# A minibinder against a Flavobacteriaceae nicotinate-nucleotide adenylyltransferase

The target was a Flavobacteriaceae nicotinate-nucleotide adenylyltransferase, possibly a single domain of it, and the binder was a 72-residue miniprotein.

Target sequence: MRTLLILGVTAFICSFTTAQQLYRAPSTVDLKLITVRPLNISYVHSVVDERMPEAVTKLENKAARYNITENPIYDGNFEAYEVIFSQNNGTIIATYDQHGKIIQTSERFKNITLPAFIRNKIHSENPGWTIHSDLYLVSYFGNKEVKKVCKIQIRKDGMRKNLKIEI

Starting binder: MNEKFVEELLEFMDELEEEGKVVAISEEEVDEETGVYIFIMAFRGGIPIEEIRERLEEIMERVDEEELEEEE

Here is the predicted structure of the unmutated complex.
């Protein structure tokens, strides 16, 4: 394991933690199983929306599960890490603290499959117009409300409108 | 992969490195199935992270606006 190679001395710690987590019997249900949750549970709860398409939620979950402490450049003395996750139609810029906790993100996703509640709102308010393009924006800051916005361009007979829908 | 964003990102990272603001940079391709690239910058205390972040957001915003205009 890359981390075990780096953390040879800390192998006791990893083994100890793993043994604690693995030995719990789920059927006797204790809230202790909850402690196995992803490191960035607050980010996931604030940001991930199951109504959004898989391309969005997969990248957000990848950021939530990314472990900066296992990257070769990791040094516990660095104050912050800016980590950019980039793919064809989406980008997440995430600020991790020295422990690997996400403290802020800015996310932009282009031309996603808009959820039905957004499409229905657009069509009811703009009969005869068609959706041309969209941009889904997310701003997360750890101790503040998340902001989610869809910017949509709709078109009809050579005319265009730009819409902004806050989620 | 958003090639325009990556090009501008790499130029900005070079600028930060030249100015001595970034102490370590890493670039990884994480998953060919998803096509996700990961770029990492590490910073010491005293570096104006908020300014750097605002610049990253400006780059991202500009590139997305240009690409939306291309869909005619």
């Amino acid at each position: 394991m890359r981390t075990l190679l780096i953390l040879g001395v800390t192998a006791f710690i990893c083994s100890f933690t793993t043994a604690q987590q693995l030995y719990r019997a789920p059927s006797t249900v204790d809230l202790k199983l909850i402690t196995v949750r992803p490191l960035n549970i607050s980010y996931v709860h604030s940001v991930v929306d199951e109504r959004m398409p898989e391309a969005v939620t997969k990248l957000e979950n990848k950021a939530a599960r990314y472990n900066i402490t296992e990257n070769p450049i990791y040094d516990g003395n660095f104050e912050a890490y800016e980590v950019i996750f980039s793919q064809n139609n989406g980008t997440i810029i995430a600020t991790y603290d020295q422990h690997g906790k996400i403290i802020q993100t800015s996310e932009r996703f282009k031309n996603i499959t808009l959820p039905a509640f957004i499409r229905n709102k657009i069509h009811s308010e703009n009969p005869g117009w068609t959706i041309h393009s969209d941009l889904y924006l997310v701003s997360y800051f750890g101790n503040k409300e998340v902001k989610k916005v869809c910017k949509i361009q709709i078109r009809k007979d050579g005319m265009r409108k730009n819409l902004k829908i806050e989620i | 992969m958003n090639e325009k964003f990556v090009e501008e990102l790499l130029e900005f990272m070079d600028e930060l490195e030249e100015e001595g603001k970034v102490v370590a940079i890493s670039e990884e391709e994480v998953d060919e199935e998803t096509g996700v690239y990961i770029f990492i910058m590490a910073f010491r205390g005293g570096i104006p992270i908020e300014e750097i972040r605002e610049r990253l957001e400006e780059i991202m915003e500009r590139v997305d606006e240009e690409e939306l205009e291309e869909e005619e």

The site centred on an exposed target strand, Glu79 to Gln87, which paired with the binder's second strand. On one side, target Leu59, Tyr66, Ile73 and Phe78 met the binder's strands. On the other, target Thr91 to Thr95 and Gln104 to Lys110 lay under its second helix.

All structures and outcomes here were computed rather than measured, and may be mistaken. Each candidate carried binder substitutions made on the parent, the best design up to that point.

## The pairing strand and first helix

Candidate 1, Val36Phe, was predicted to enhance binding. Both side chains lay against target Leu59, Lys62, Phe85 and Gln87, so the larger ring probably filled the same patch more fully. Binder Asn2 also gained hydrogen bonds to target Ser86 and Gln87. This became the parent.

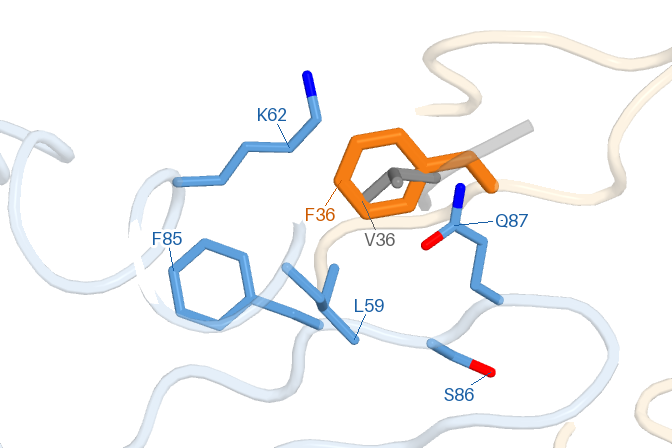
Val36Phe beside target Leu59, Lys62, Phe85 and Gln87, with the old side chain gray, the new one orange and target residues blue. Dashes in these pictures mark polar contacts in a single prediction; the text counts only contacts that most of the models share.

Candidate 2, with Phe5Met, Met41Lys and Gly45Lys, was modelled as much looser than the parent. Binder Phe5 had covered target Ile84 and Thr91, whereas methionine met target Arg108 as the binder shifted. Lys41 kept its backbone pairing and Lys45 only grazed the target, leaving the lost aromatic cover as one plausible cause.

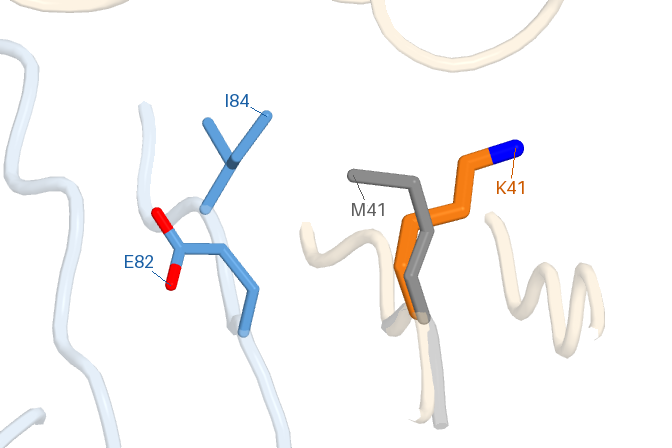
Met41Lys with target Glu82 and Ile84.

Candidate 3 combined Asn2Val, Phe5Ile, Phe36Arg and Glu57Lys, which seemed in the model to hurt binding badly. Binder Arg36 left the hydrophobic patch and put its positive charge near target Lys62. In the displaced binder, Val2 and Lys57 lost their predecessors' hydrogen bonds, and Ile5 left target Ile84.

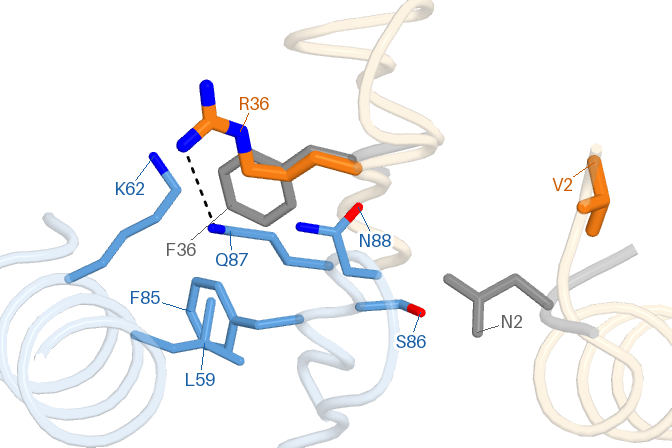
Phe36Arg and Asn2Val with target Leu59, Lys62, Phe85 and Ser86 to Asn88.

With Phe43Arg, candidate 4, the hold on the target was expected to weaken sharply. Binder Phe43 had paired with the backbone of target Glu79 and Ala80 and rested against target Glu82. Arginine kept none of this and the binder moved, suggesting that the ring steadied this end of the strand.

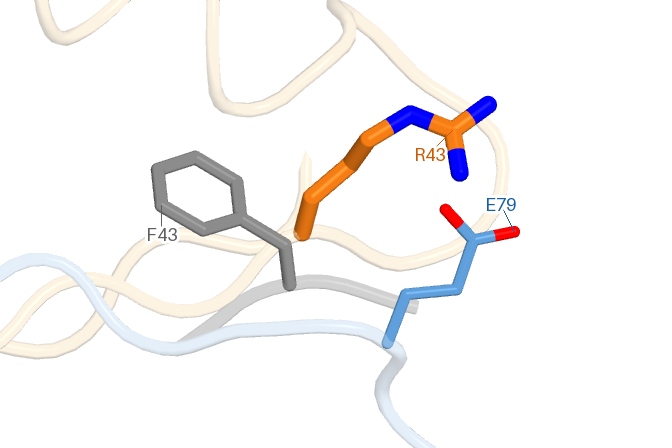
Phe43Arg near target Glu79, with the old binder laid onto the new pose.

For candidate 5, Leu9Ile, Phe39Tyr and Glu72Val, the prediction was greatly reduced binding. Binder Tyr39 retained its contacts with target Ile84, but Ile9 only brushed that residue, and Val72 gave up a salt bridge to target Arg155. The binder also shifted.

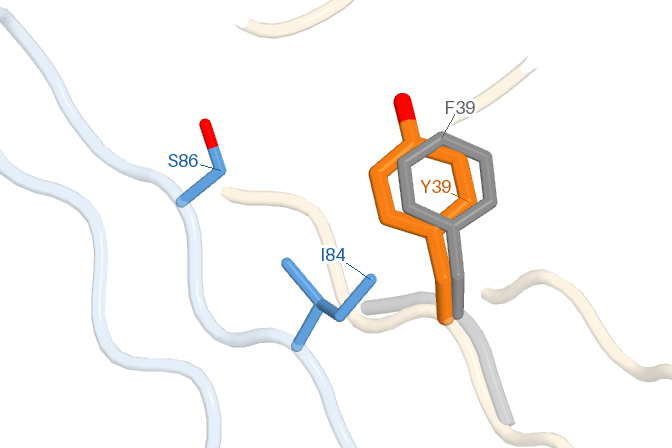
Phe39Tyr with target Ile84 and Ser86.

Candidate 6, with Asn2Gln, Leu9Tyr, Met41Trp and Gly46Ala, was modelled on par with the parent. Binder Gln2 and Ala46 had no lasting target contact. In a shifted pose, Tyr9 hydrogen-bonded to target Glu82 and Trp41 covered target Glu82 and Ile84, perhaps offsetting the losses. The parent was kept.

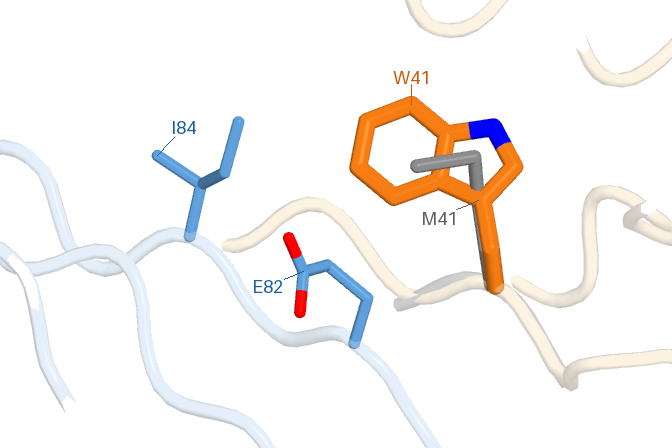
Met41Trp with target Glu82 and Ile84.

## The rim, second helix and strand pairing

Candidate 7 carried Ser26Thr, Arg44Gln and Glu72Arg, which together seemed not to matter for predicted binding. Binder Thr26 and Gln44 still touched target Ile73 and Phe78, respectively. Arg72 lost the salt bridge to target Arg155, which was therefore probably dispensable.

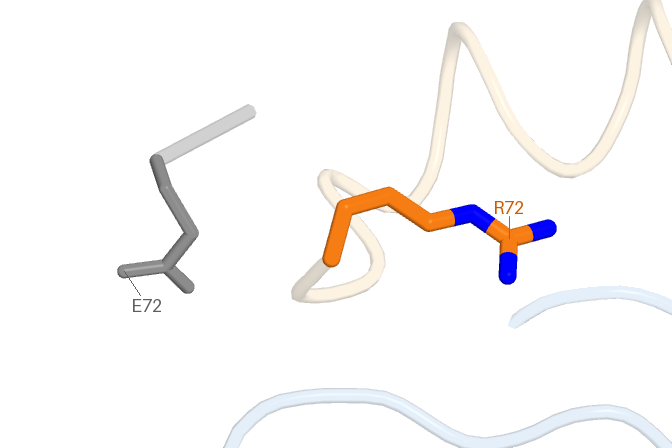
Glu72Arg, with the old binder laid onto the new pose and no target residue close enough to draw.

With Val23Ala, Ala42Gly, Met60Arg and Asp64Gly, candidate 8, the interaction was expected to weaken greatly. Binder Ala23 and Gly42 drew back from target Phe78, and Gly64 lost salt bridges to target Arg108 and Lys110. Arg60 gained a hydrogen bond to target Ser106 in an altered pose. The glycines may also have destabilized their strand and helix.

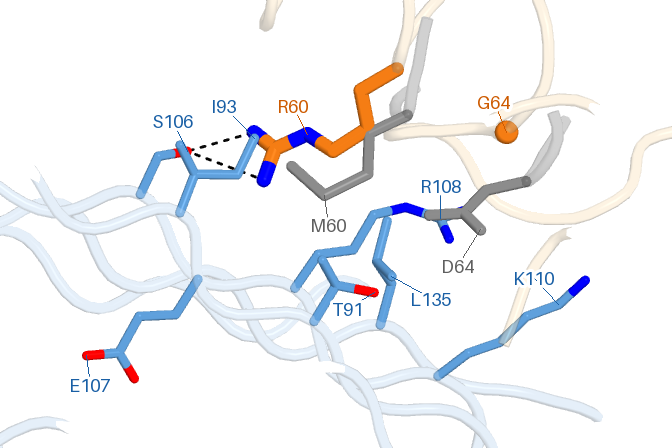
Met60Arg and Asp64Gly with target Thr91, Ile93, Ser106, Arg108 and Lys110.

Candidate 9, Tyr37Phe, was predicted to reduce binding steeply. Backbone pairing with target Ser86 survived, although binder Asn2 lost its hold on target Ser86 to Asn88. The contacts at position 37 did not explain so large a cost for removing a hydroxyl.

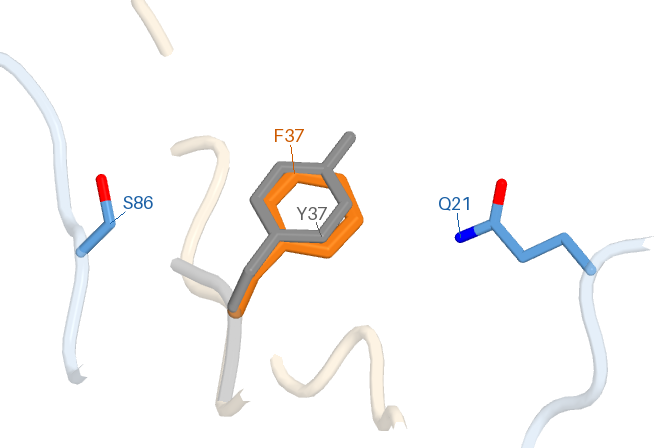
Tyr37Phe with target Gln21 and Ser86, the old binder laid onto the new pose.

Candidate 10, with Met41Glu, Arg53Met, Glu67Val and Glu72Val, was computed to be far looser than the parent. Binder Glu41 brought a negative charge beside target Glu82, and Met53 could not keep the hydrogen bonds to target Gln104 and Ser106. Both valines removed salt bridges, and the binder moved.

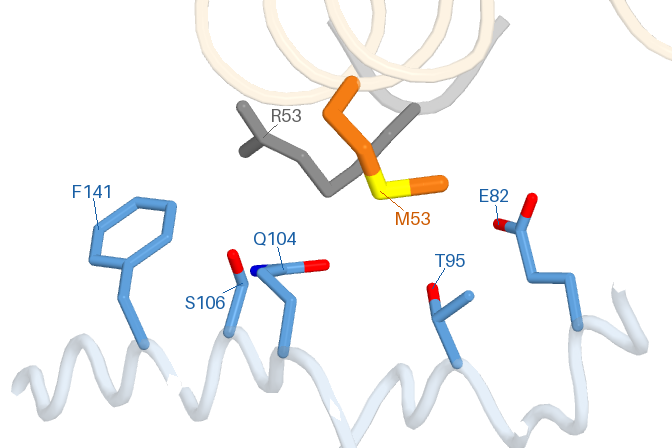
Arg53Met with target Glu82, Thr95, Gln104, Ser106 and Phe141.

## The sheet faces and their neighbours

Candidate 11 combined Phe5Ile, Ile38Val and Glu67Arg, which seemed to hurt modelled binding. Binder Val38 still met target Tyr66 and Phe85, but Ile5 lost target Ile84. Arg67 gained a hydrogen bond to target Asn89 while turning the salt bridge with target Lys110 into a likely repulsion.

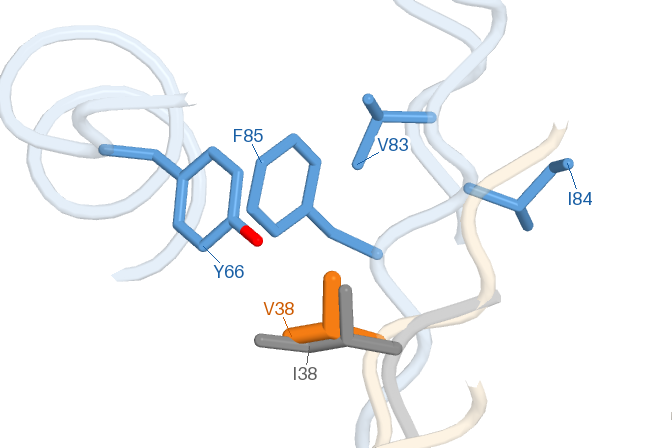
Ile38Val with target Tyr66, Val83, Ile84 and Phe85.

With Gly35Gln, Phe39Leu and Arg44Tyr, candidate 12, the association was expected to weaken severely. All three kept their partners, including binder Leu39 with target Ile84. The binder shifted and its Asn2 contacts disappeared, but the local contacts offered no clear cause.

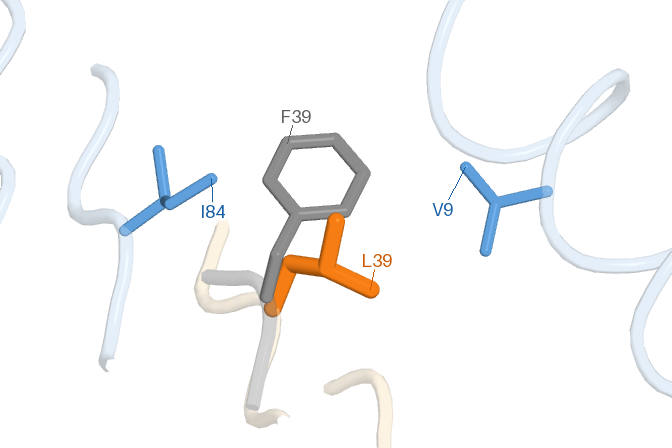
Phe39Leu with target Val9 and Ile84, the old binder laid onto the new pose.

For candidate 13, Ser26Ala, the prediction was reduced binding. Alanine still touched target Ile73, while the distant binder Asn2 again let go. Threonine had been tolerated here, so a hydroxyl may have been useful, although the parent showed no hydrogen bond from it to the target.

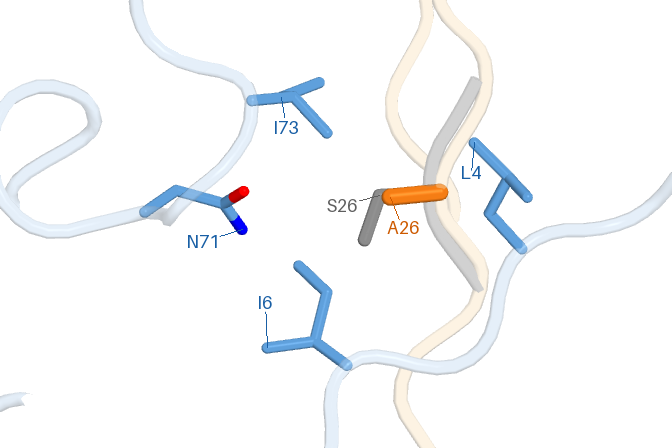
Ser26Ala with target Leu4, Ile6, Asn71 and Ile73.

Candidate 14, with Ile38Val, Ile40Val, Glu57Lys and Glu61Gln, was modelled as looser than the parent. The shorter binder Val40 no longer reached target Tyr66, and Lys57 lost the hydrogen bond to target Ser106. Val38 and Gln61 kept their partners. Trimming neighbouring isoleucines together may have left the patch underfilled.

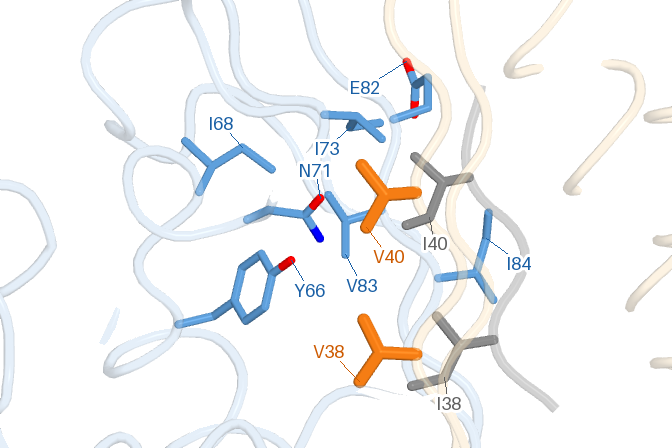
Ile40Val and Ile38Val with target Tyr66, Ile68, Asn71, Ile73 and Val83.

Candidate 15 carried Tyr37Phe, Ile40Leu, Glu61Asp and Glu67Leu, which appeared to harm predicted binding. Binder Leu40 traded target Ile68 for Asn71 and Tyr81. Asp61 gained a salt bridge to target Arg108, while Leu67 lost one to target Lys110. Tyr37Phe, already costly alone on this parent, may have contributed.

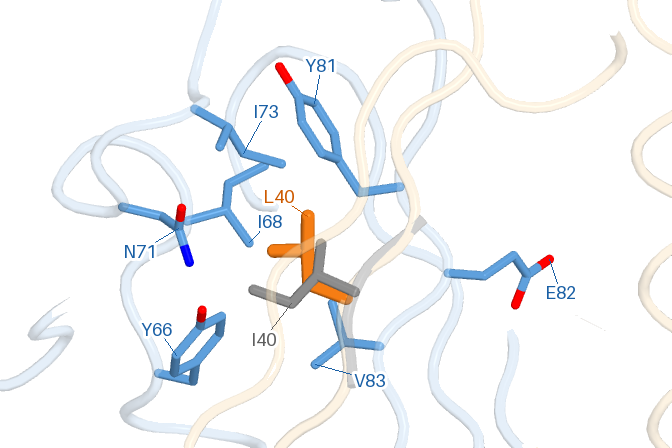
Ile40Leu with target Tyr66, Ile68, Asn71, Ile73, Tyr81 and Val83.

With Ile40Phe, Ile49Val and Arg53Lys, candidate 16, binding was expected to weaken greatly. Binder Phe40 reached additional target residues, Asn71 and Tyr81, but may have crowded the patch. Val49 exchanged target Ala80 for Thr95, and Lys53 touched target Gln104 and Ser106 without arginine's hydrogen bonds.

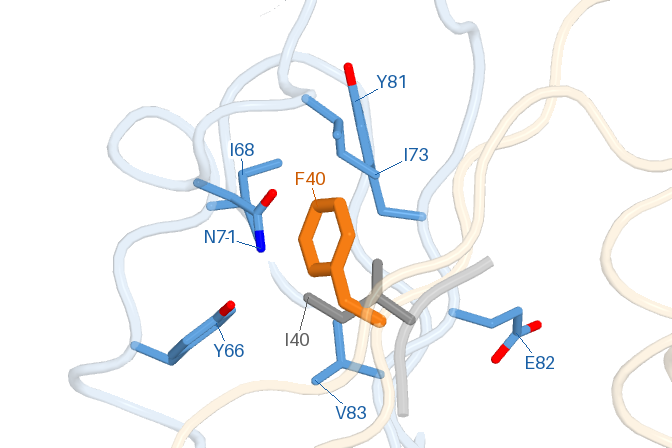
Ile40Phe with target Tyr66, Ile68, Ile73, Tyr81 and Val83, the old binder laid onto the new pose.

Candidate 17, with Val23Ala, Glu27Val and Arg53His, was predicted to enhance binding. Binder His53 hydrogen-bonded to target Glu82, Thr95 and Ser106 and nestled against target Ile93, Gln104 and Thr105. Ala23 kept target Phe78, and position 27 remained out of contact. The compact polar ring was a plausible contributor, though it was never tested alone. The binder's Asn2 contacts vanished here too, so their loss was not decisive. This became the parent.

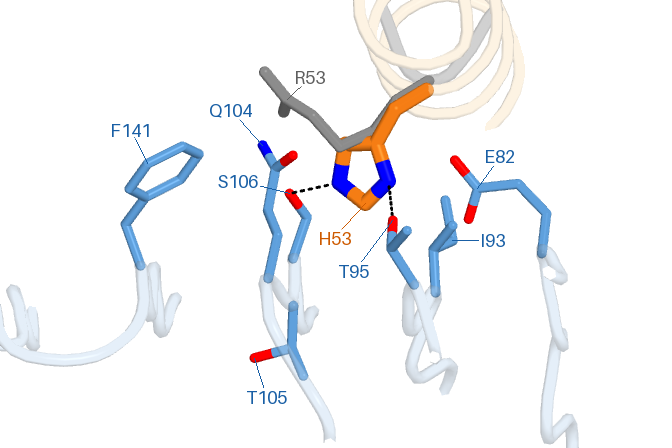
Arg53His with target Glu82, Ile93, Thr95 and Gln104 to Ser106.

Candidate 18, with Val27Phe, Tyr37Phe, Ile40Leu and Arg44Ser, was computed to bind about as tightly as its new parent, which was kept. Binder Phe27 stayed clear of the target, Ser44 eased off target Phe78, and Leu40 again traded target Ile68 for Asn71 and Tyr81. Phe37 now leaned on target Ser86, suggesting that its cost depended on context.

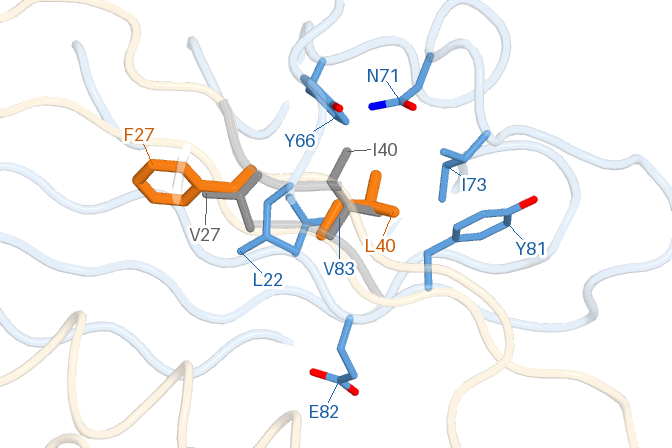
Ile40Leu and Val27Phe with target Leu22, Tyr66, Asn71, Ile73 and Tyr81, the old binder laid onto the new pose.

Candidate 19 combined Phe39His, Ile40Val, Gly45Glu and Met60Arg, which seemed in the model to help binding. Binder His39 kept target Ile84, Val40 retained only target Ile73 and Val83, and Arg60 gained a hydrogen bond to target Thr91. Binder Ser26 and Thr34 formed new hydrogen bonds to target Asn71 and Asn88, respectively. These gains may have outweighed the matching charges of binder Glu45 near target Glu79 and binder Arg60 near target Lys110. No single substitution could be credited, and all were kept.

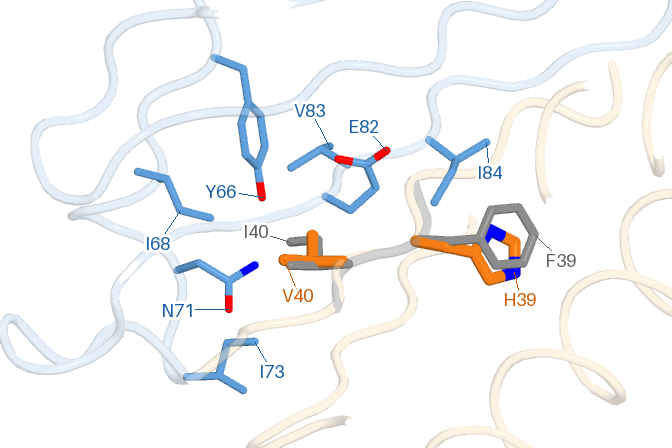
Ile40Val and Phe39His with target Tyr66, Ile73, Val83 and Ile84.

## The whole interface

Candidate 19 was the best overall, with a confidently modelled interface and a far better predicted outcome than the start. It carried Val23Ala, Glu27Val, Val36Phe, Phe39His, Ile40Val, Gly45Glu, Arg53His and Met60Arg.

Final binder: MNEKFVEELLEFMDELEEEGKVAAISVEEVDEETGFYIHVMAFREGIPIEEIHERLEEIRERVDEEELEEEE

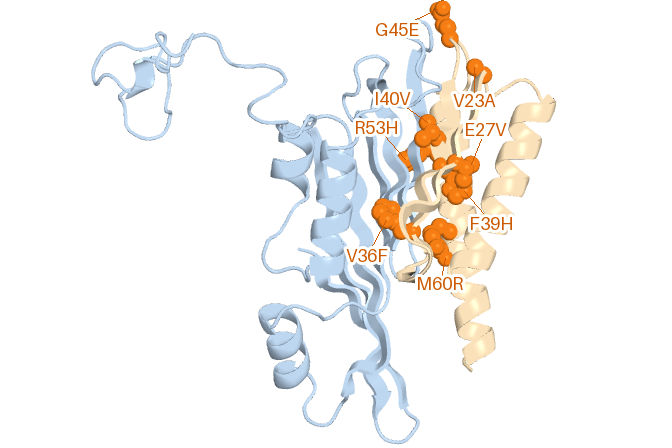
The final complex, with the target pale blue, the binder pale orange and side chains that differ from the start as orange spheres.

The predictions favored an intact backbone pairing between binder residues 37 to 43 and the target's exposed strand, with phenylalanine near each end: at binder position 36 over target Leu59 and Phe85, and at 43 by target Glu82. Single substitutions supported both, and also favored Tyr37 and Ser26 in the parent where they were tested.

Less certain preferences came from combined substitutions. On the binder, these were Phe5 over target Ile84, Ile38 against target Tyr66 and Phe85, and a modest aliphatic side chain at 40. Along its second helix, the predictions favored histidine at 53, glutamate at 57 by target Ser106, and acidic residues at 64 and 67 facing target Arg108 and Lys110.

The models argued against arginine at binder position 43 and, more tentatively, arginine at 36 or 67, glutamate at 41, phenylalanine at 40 and glycine at 42 or 64. Valine at 40 and arginine at 60 appeared in both improved and poorer candidates, so their value probably depended on their neighbours.